# Replacing residues in a nanobody against a fasciclin domain protein

The target was a fasciclin domain-containing protein from *Sphingobacterium*. Its site combined several helices with neighbouring strands and loops, mixing hydrophobic and acidic side chains.

Target sequence: MKKIIFNSKKILFLGLSIFALLASCAKDDYYIDGGLANPHFDGTMLEYFDSKPRQFDTIAQIIRLAEMEEIFSTGDITFFAPSDDCIKRFIGTINTDGLNRDLYNSLLDTIVNLSDVSPEIWQAYLTPLIFKSKKLLADYPQVDFNLLNVHGGQNYISEWQTVSNIGVVFNDAVSADGKSVLKYLGYRQLNFTPFYANSATIDNNNTIPVASSDIQPTNGAVHVLDYTRRDRTIRLTYEIRQLIFDSKR

Starting nanobody: EVQLVESGGGVVQPGRSLRLSCAASGFTFRVYVMHWVRQAPGKGLEWIGWINFLGQTDYNPSLKSLVTISRDDSTNTLYLQMNSLRAEDTAIYYCARIRFQLLPDSSIYWGKGTLVTVSS

Predicted structure:
Amino acid sequence: MKKIIFNSKKILFLGLSIFALLASCAKDDYYIDGGLANPHFDGTMLEYFDSKPRQFDTIAQIIRLAEMEEIFSTGDITFFAPSDDCIKRFIGTINTDGLNRDLYNSLLDTIVNLSDVSPEIWQAYLTPLIFKSKKLLADYPQVDFNLLNVHGGQNYISEWQTVSNIGVVFNDAVSADGKSVLKYLGYRQLNFTPFYANSATIDNNNTIPVASSDIQPTNGAVHVLDYTRRDRTIRLTYEIRQLIFDSKR
Amino acid sequence: EVQLVESGGGVVQPGRSLRLSCAASGFTFRVYVMHWVRQAPGKGLEWIGWINFLGQTDYNPSLKSLVTISRDDSTNTLYLQMNSLRAEDTAIYYCARIRFQLLPDSSIYWGKGTLVTVSS
Repeated sequence: MKKIIFNSKKILFLGLSIFALLASCAKDDYYIDGGLANPHFDGTMLEYFDSKPRQFDTIAQIIRLAEMEEIFSTGDITFFAPSDDCIKRFIGTINTDGLNRDLYNSLLDTIVNLSDVSPEIWQAYLTPLIFKSKKLLADYPQVDFNLLNVHGGQNYISEWQTVSNIGVVFNDAVSADGKSVLKYLGYRQLNFTPFYANSATIDNNNTIPVASSDIQPTNGAVHVLDYTRRDRTIRLTYEIRQLIFDSKR
Repeated sequence: EVQLVESGGGVVQPGRSLRLSCAASGFTFRVYVMHWVRQAPGKGLEWIGWINFLGQTDYNPSLKSLVTISRDDSTNTLYLQMNSLRAEDTAIYYCARIRFQLLPDSSIYWGKGTLVTVSS
């Protein structure tokens, strides 16, 4: 019997400029050496989420309901983590645009507790956001949504065997006198684009910016997604909504 | 109990097309990644491709022009469409449920296979 191997080896990466960490690091690591600060956390990914309950209590509960504690406590992975606000907006209430209003309007039971969703559906929610091997912002290629044929990021296959584009936007800066645009000299930001069935392209509407990158627990890297501002562009979230909806019929 | 049952194999002439089916039961088919693999006489297993719950597919590069994988989640059925069949496509064809080892219920499940013979 032979294991099936997905070919992700076509991904080439270029040596990228070091991201300036001094402006954005909220970290447990207090070491500062006059250069770059490293946002290391002395614990596993699951321990990291447990240590930040204001931001990650919901994701930590979902990991346990999905029976996925082992993957978040061992191995060498990269996780694009939704914050609690992302999950809260996804579920919503009967009075807001979201899963619960759709369920209510269809005369189906709403989500009152996270355990109302089966472990398998929570696995399908989380695992497309998990990638083999630790990768930091500097390990990803450039993406420019106005020049995708030149700077198109790269496609990566998740541990759920879903395809996403991951790339680093090199923002422009404005010169000190305000008169010149300095192309690509601004801050770097990871962007994550989960692909939808029958779609192979990315654009500004379907990509998710990373709010906080390069969080480094002992078993890999965490990049925190911010899609509360882009609730209509998340293709994966739409498909998970449909799975939950159908499970209630 | 997880069950996978392949069908649609048989003897076909070179250049013709054939569609294989895999009936799945005993698990929530619609959330799983499903695979097709084959084994030619006297050879090892060869991966054909997979399809995920979003309908995305990936294929063995050597077979990509010849095959299409699809699924019907309303009938729990996986399909393999093969076109322009060649003698070297003679094999036992299996569907499989394979998932990442650290996920719950990560055992590998195979069907019994269906034989395709391409001969003139």

All structures and outcomes here came from model predictions, not experiments. Residues were numbered sequentially along each chain, without an antibody numbering scheme. Each mutant was built on and compared with the best design so far, called the template.

## p.Phe100Tyr

This CDR3 replacement was predicted to render the binder far less potent at binding the target. Phe100 had rested against target Ile71 and Glu159, whereas the mutant could not be placed reliably. The added hydroxyl may have been hard to accommodate in this template.

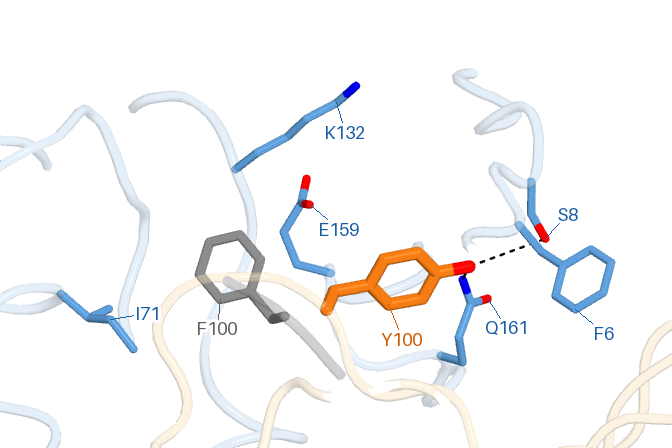
The p.Phe100Tyr replacement, with the old side chain gray, the new one orange, and target residues including Ile71 and Glu159 blue. The close-ups each come from a single predicted structure, whose polar contacts are dashed; the text goes by what most predictions agree on, which may be fewer bonds.

## p.Val31Asp/p.Asn52Gln/p.Gln56Leu

These replacements were expected to leave the nanobody binding much less tightly. Val31 had touched target Glu120 and Leu243, while Asn52 and Gln56 had hydrogen-bonded to the target backbone. No dependable complex emerged. Aspartate might have repelled Glu120, and leucine lacked glutamine's hydrogen-bonding amide, but neither effect was isolated.

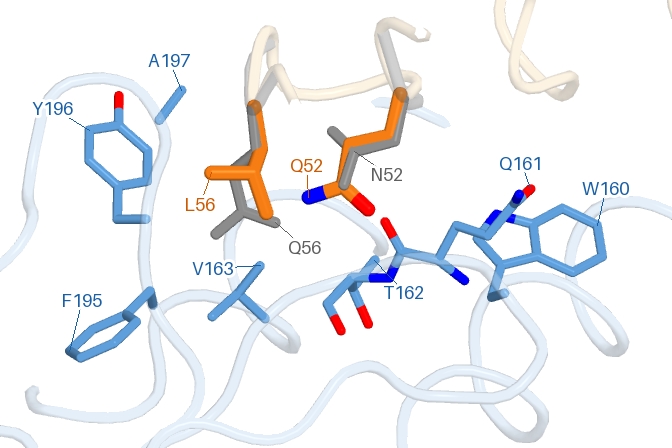
The p.Asn52Gln/p.Gln56Leu replacements, overlaid on the template's pose near target Gln161, Val163 and Phe195.

## p.Asn52Asp

Relative to the template, this CDR2 replacement sharply lowered predicted affinity. Asn52 had hydrogen-bonded to the backbone of target Gln161; the mutant's contacts were uncertain. Aspartate, similar in size, plausibly suffered from losing a hydrogen-bond donor and bringing negative charge to an acidic site.

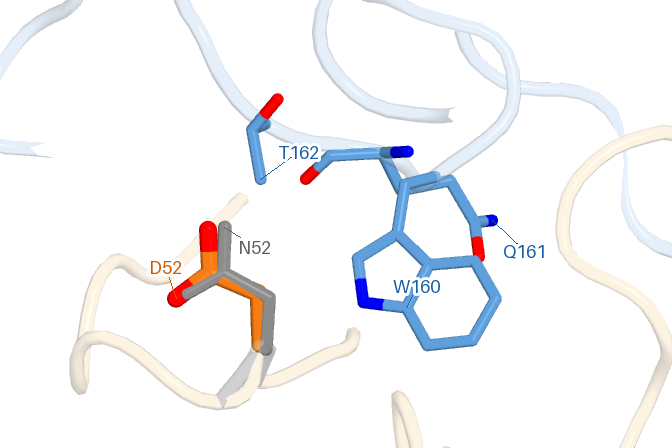
The p.Asn52Asp replacement, overlaid on the template's pose beside target Trp160, Gln161 and Thr162.

## p.Pro104Leu

In this mutant, the modelled bond with the target was far weaker than in the template. Pro104 in CDR3 had lain against target Glu67 and Gln123. With leucine, no convincing arrangement was found, perhaps because proline's ring had helped shape the loop.

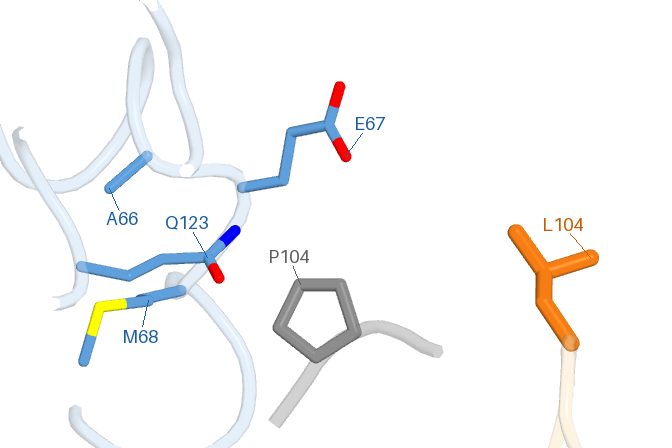
The p.Pro104Leu replacement, superimposed on the template's pose near target Glu67 and Gln123.

## p.Ile108Leu

This replacement made the nanobody a far less potent binder in the prediction. Ile108 in CDR3 had made no consistent target contact, and the mutant's position was unresolved, so contacts did not explain the loss.

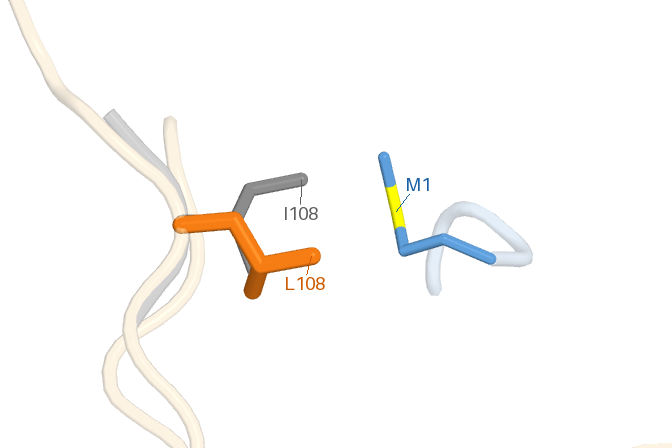
The p.Ile108Leu replacement, overlaid on the template's pose with target Met1 drawn.

## p.Thr28Ser/p.Asn52Arg/p.Phe53Trp

As modelled, this trio left the nanobody binding much less tightly. Thr28 and Asn52 had hydrogen-bonded to target Glu120 and Gln161, respectively, and Phe53 had nestled among target Trp160, Thr162, Ile240 and Leu243. The mutant had no reliable placement. Two larger CDR2 side chains may have crowded the interface, although their effects could not be separated.

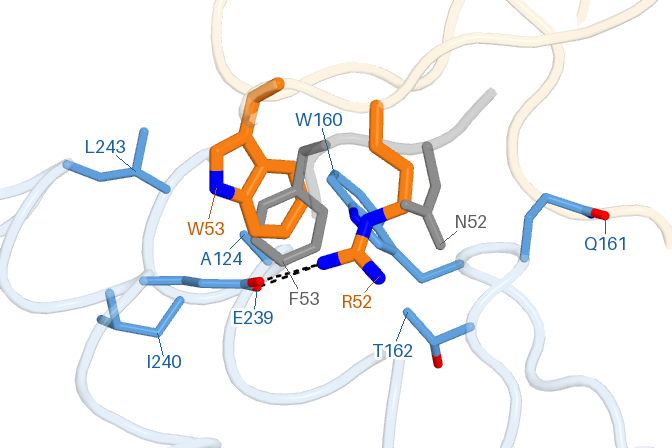
The p.Asn52Arg/p.Phe53Trp replacements near target Trp160, Gln161, Ile240 and Leu243.

## p.Tyr32His/p.Asp58Asn/p.Phe100Tyr

With the template as baseline, these replacements raised predicted affinity, and all were carried forward. The binder shifted, and Tyr100 met target Trp160 in place of Ile71 and Glu159. His32 in CDR1 did not keep tyrosine's hydrogen bond to target Glu120, while position 58 in CDR2 still only grazed target Ile157. Binder Leu54 gained a backbone hydrogen bond with target Ala197, although Val31, Phe53 and Arg99 lost their contacts with Trp160.

Removing Asp58's charge may have suited the acidic surface, but no single replacement could be credited. Since p.Phe100Tyr alone had fared badly, its effect apparently depended on its companions.

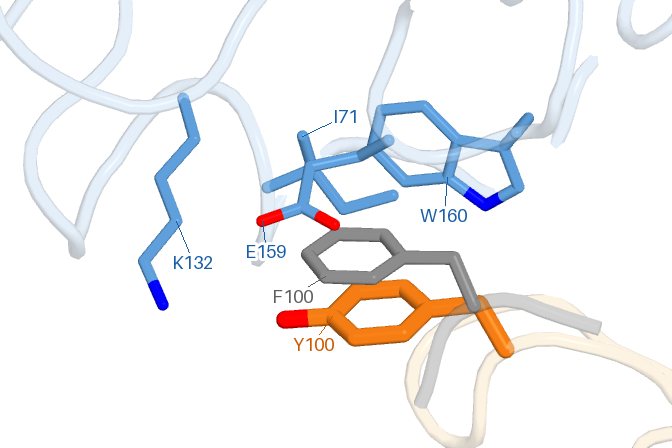
The p.Phe100Tyr replacement with target Ile71, Lys132, Glu159 and Trp160.

## p.Val33Ala

In this CDR1 mutant, the computed bond with the target was far stronger than in the template, and it became the new template. Alanine touched target Gln161, as valine had. Around it, binder Val31 regained its backbone hydrogen bond to target Trp160, Trp50 reached target Ile157, and Asn52 settled against Gln161, while Leu54 lost its backbone bond to Ala197. The smaller side chain may have let its neighbours seat more closely.

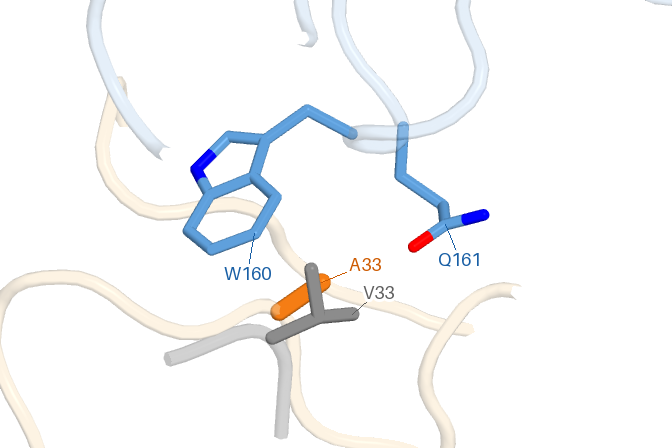
The p.Val33Ala replacement beside target Trp160 and Gln161.

## p.Phe53Ile

This CDR2 replacement was predicted to render binding far less potent. Phe53 had occupied the pocket of target Trp160, Thr162, Ile240 and Leu243, and isoleucine yielded no trustworthy complex. A branched hydrophobic side chain apparently could not stand in for the flat ring.

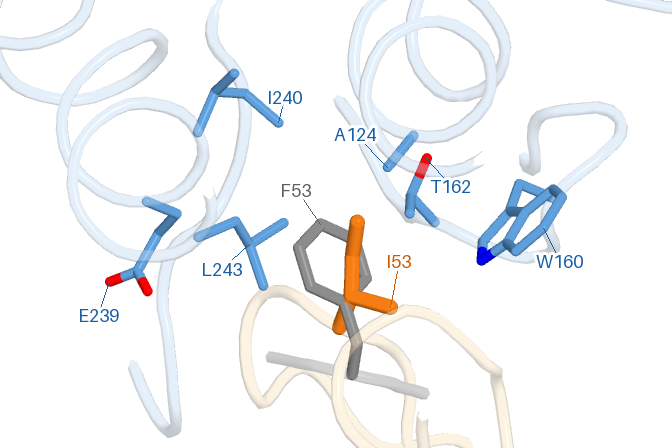
The p.Phe53Ile replacement among target Trp160, Thr162, Ile240 and Leu243.

## p.Arg30Tyr

This CDR1 replacement was expected to leave the nanobody binding much less tightly. Tyrosine kept the contact with target Leu243 but lost arginine's salt bridge to target Asp246. The binder shifted, separating its Phe53 from target Thr162 and its Arg99 from target Trp160. The charge pair had probably anchored this edge of the interface.

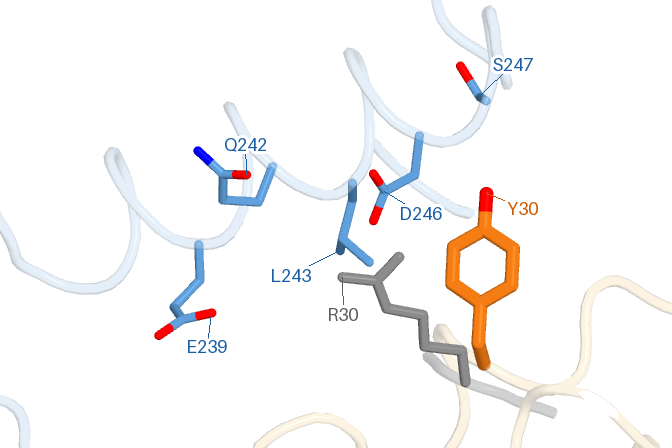
The p.Arg30Tyr replacement near target Leu243 and Asp246.

## p.Phe53Asn

Against the template, this replacement greatly lowered computed affinity. The ring that had touched target Trp160 and Ile240 was gone, and the mutant could not be positioned with confidence. A small polar amide was presumably a poor match for that largely hydrophobic pocket.

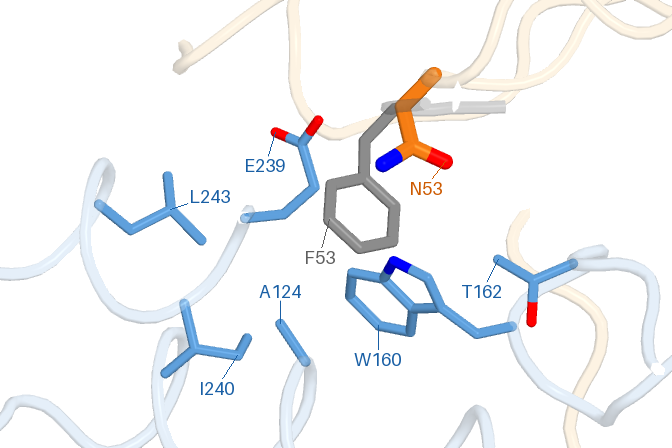
The p.Phe53Asn replacement among target Trp160, Thr162, Ile240 and Leu243.

## p.Thr28Val/p.Gln56Phe/p.Leu102Val

In this mutant, the predicted bond with the target was weaker than in the template. Phe56 lay against target Ala197 and Asn198, giving up glutamine's hydrogen bonds to the backbone of Val163, Phe195 and Ala197. Val28 still hydrogen-bonded to target Glu120, now through backbone. Val102 kept target Ile71, left Glu70, and reached Ile77, Lys132 and Glu159. As the binder shifted, its Leu103 left target Met68 and Trp160. The losses seemingly outweighed the gains, with no single cause isolated.

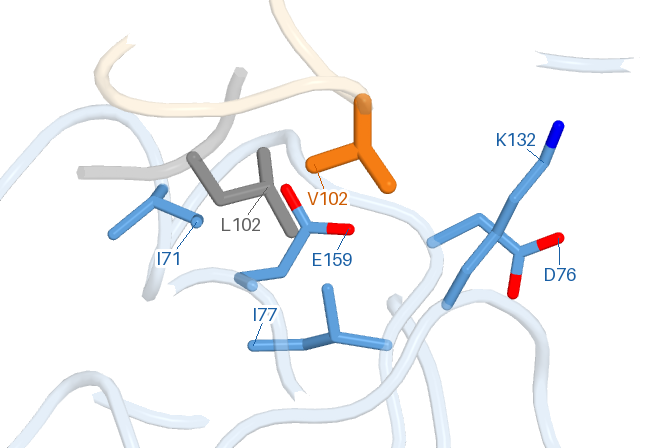
The p.Leu102Val replacement near target Ile71, Ile77, Lys132 and Glu159, with the template overlaid on the new pose.

## p.His32Asp/p.Arg99Gln/p.Tyr100Phe

Together, these replacements rendered modelled binding far less potent. In the current template, His32 hydrogen-bonded to target Glu120, Arg99 engaged target Gln123 and Trp160, and Tyr100 rested on target Ile71 and Glu159. The mutant's contacts could not be established. Adding an acid and removing a positive charge may have increased repulsion from the site.

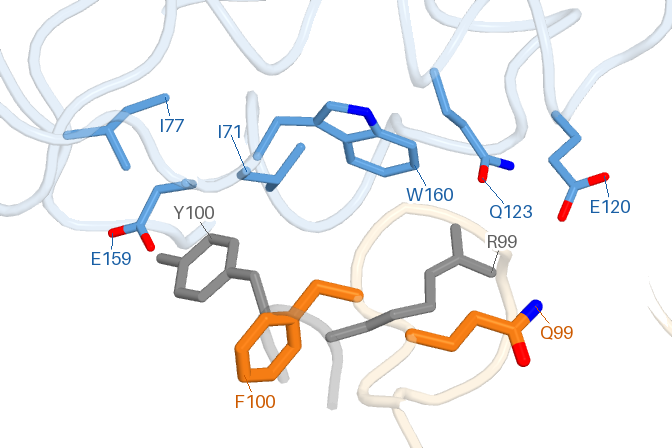
The p.Arg99Gln/p.Tyr100Phe replacements, overlaid on the template's pose near target Ile71, Gln123, Glu159 and Trp160.

## p.Ala33Val/p.Tyr100Phe/p.Leu103Gly

By prediction, this combination left the nanobody binding much less tightly. Gly103 lost leucine's contacts with target Met68 and Trp160. In the shifted complex, Phe100 lay on target Gln161, which Val33 only brushed, and binder Val31 and Phe53 lost their hold on Trp160. Both restored bulk at position 33 and the missing leucine could have contributed.

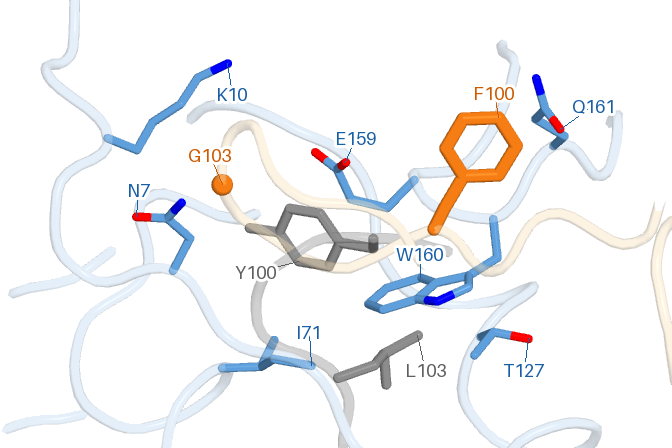
The p.Tyr100Phe/p.Leu103Gly replacements with target Ile71, Glu159, Trp160 and Gln161.

## The final design

The best design carried p.Tyr32His/p.Val33Ala/p.Asp58Asn/p.Phe100Tyr. It was predicted to bind far better than the starting nanobody, with a confidently modelled interface.

Final sequence: EVQLVESGGGVVQPGRSLRLSCAASGFTFRVHAMHWVRQAPGKGLEWIGWINFLGQTNYNPSLKSLVTISRDDSTNTLYLQMNSLRAEDTAIYYCARIRYQLLPDSSIYWGKGTLVTVSS

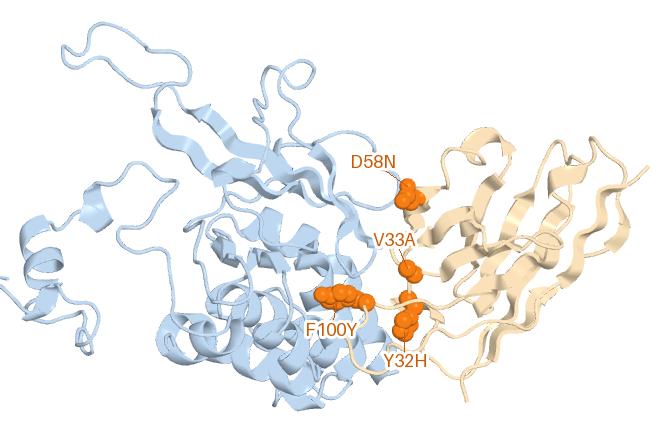
The final complex, with the target pale blue, the binder pale orange, and side chains differing from the start as orange spheres.

## What the predictions favored

The predictions favored a binder that surrounded target Trp160 with Val31, Phe53, Arg99 and Leu103, and placed a small alanine at position 33 against target Gln161. Polar anchors completed the interface: Arg30 for target Asp246, Thr28 and His32 for target Glu120, and the neutral amides Asn52 and Gln56 for the target backbone. Tyr100 was favored in company with His32 and Asn58, but not alone.

They argued against replacing Phe53, Asn52 or Arg30, and against leucine at positions 104 and 108. With less certainty, because the replacements came in groups, they also disfavored acids facing target Glu120, hydrophobic side chains at position 56, and glycine at position 103.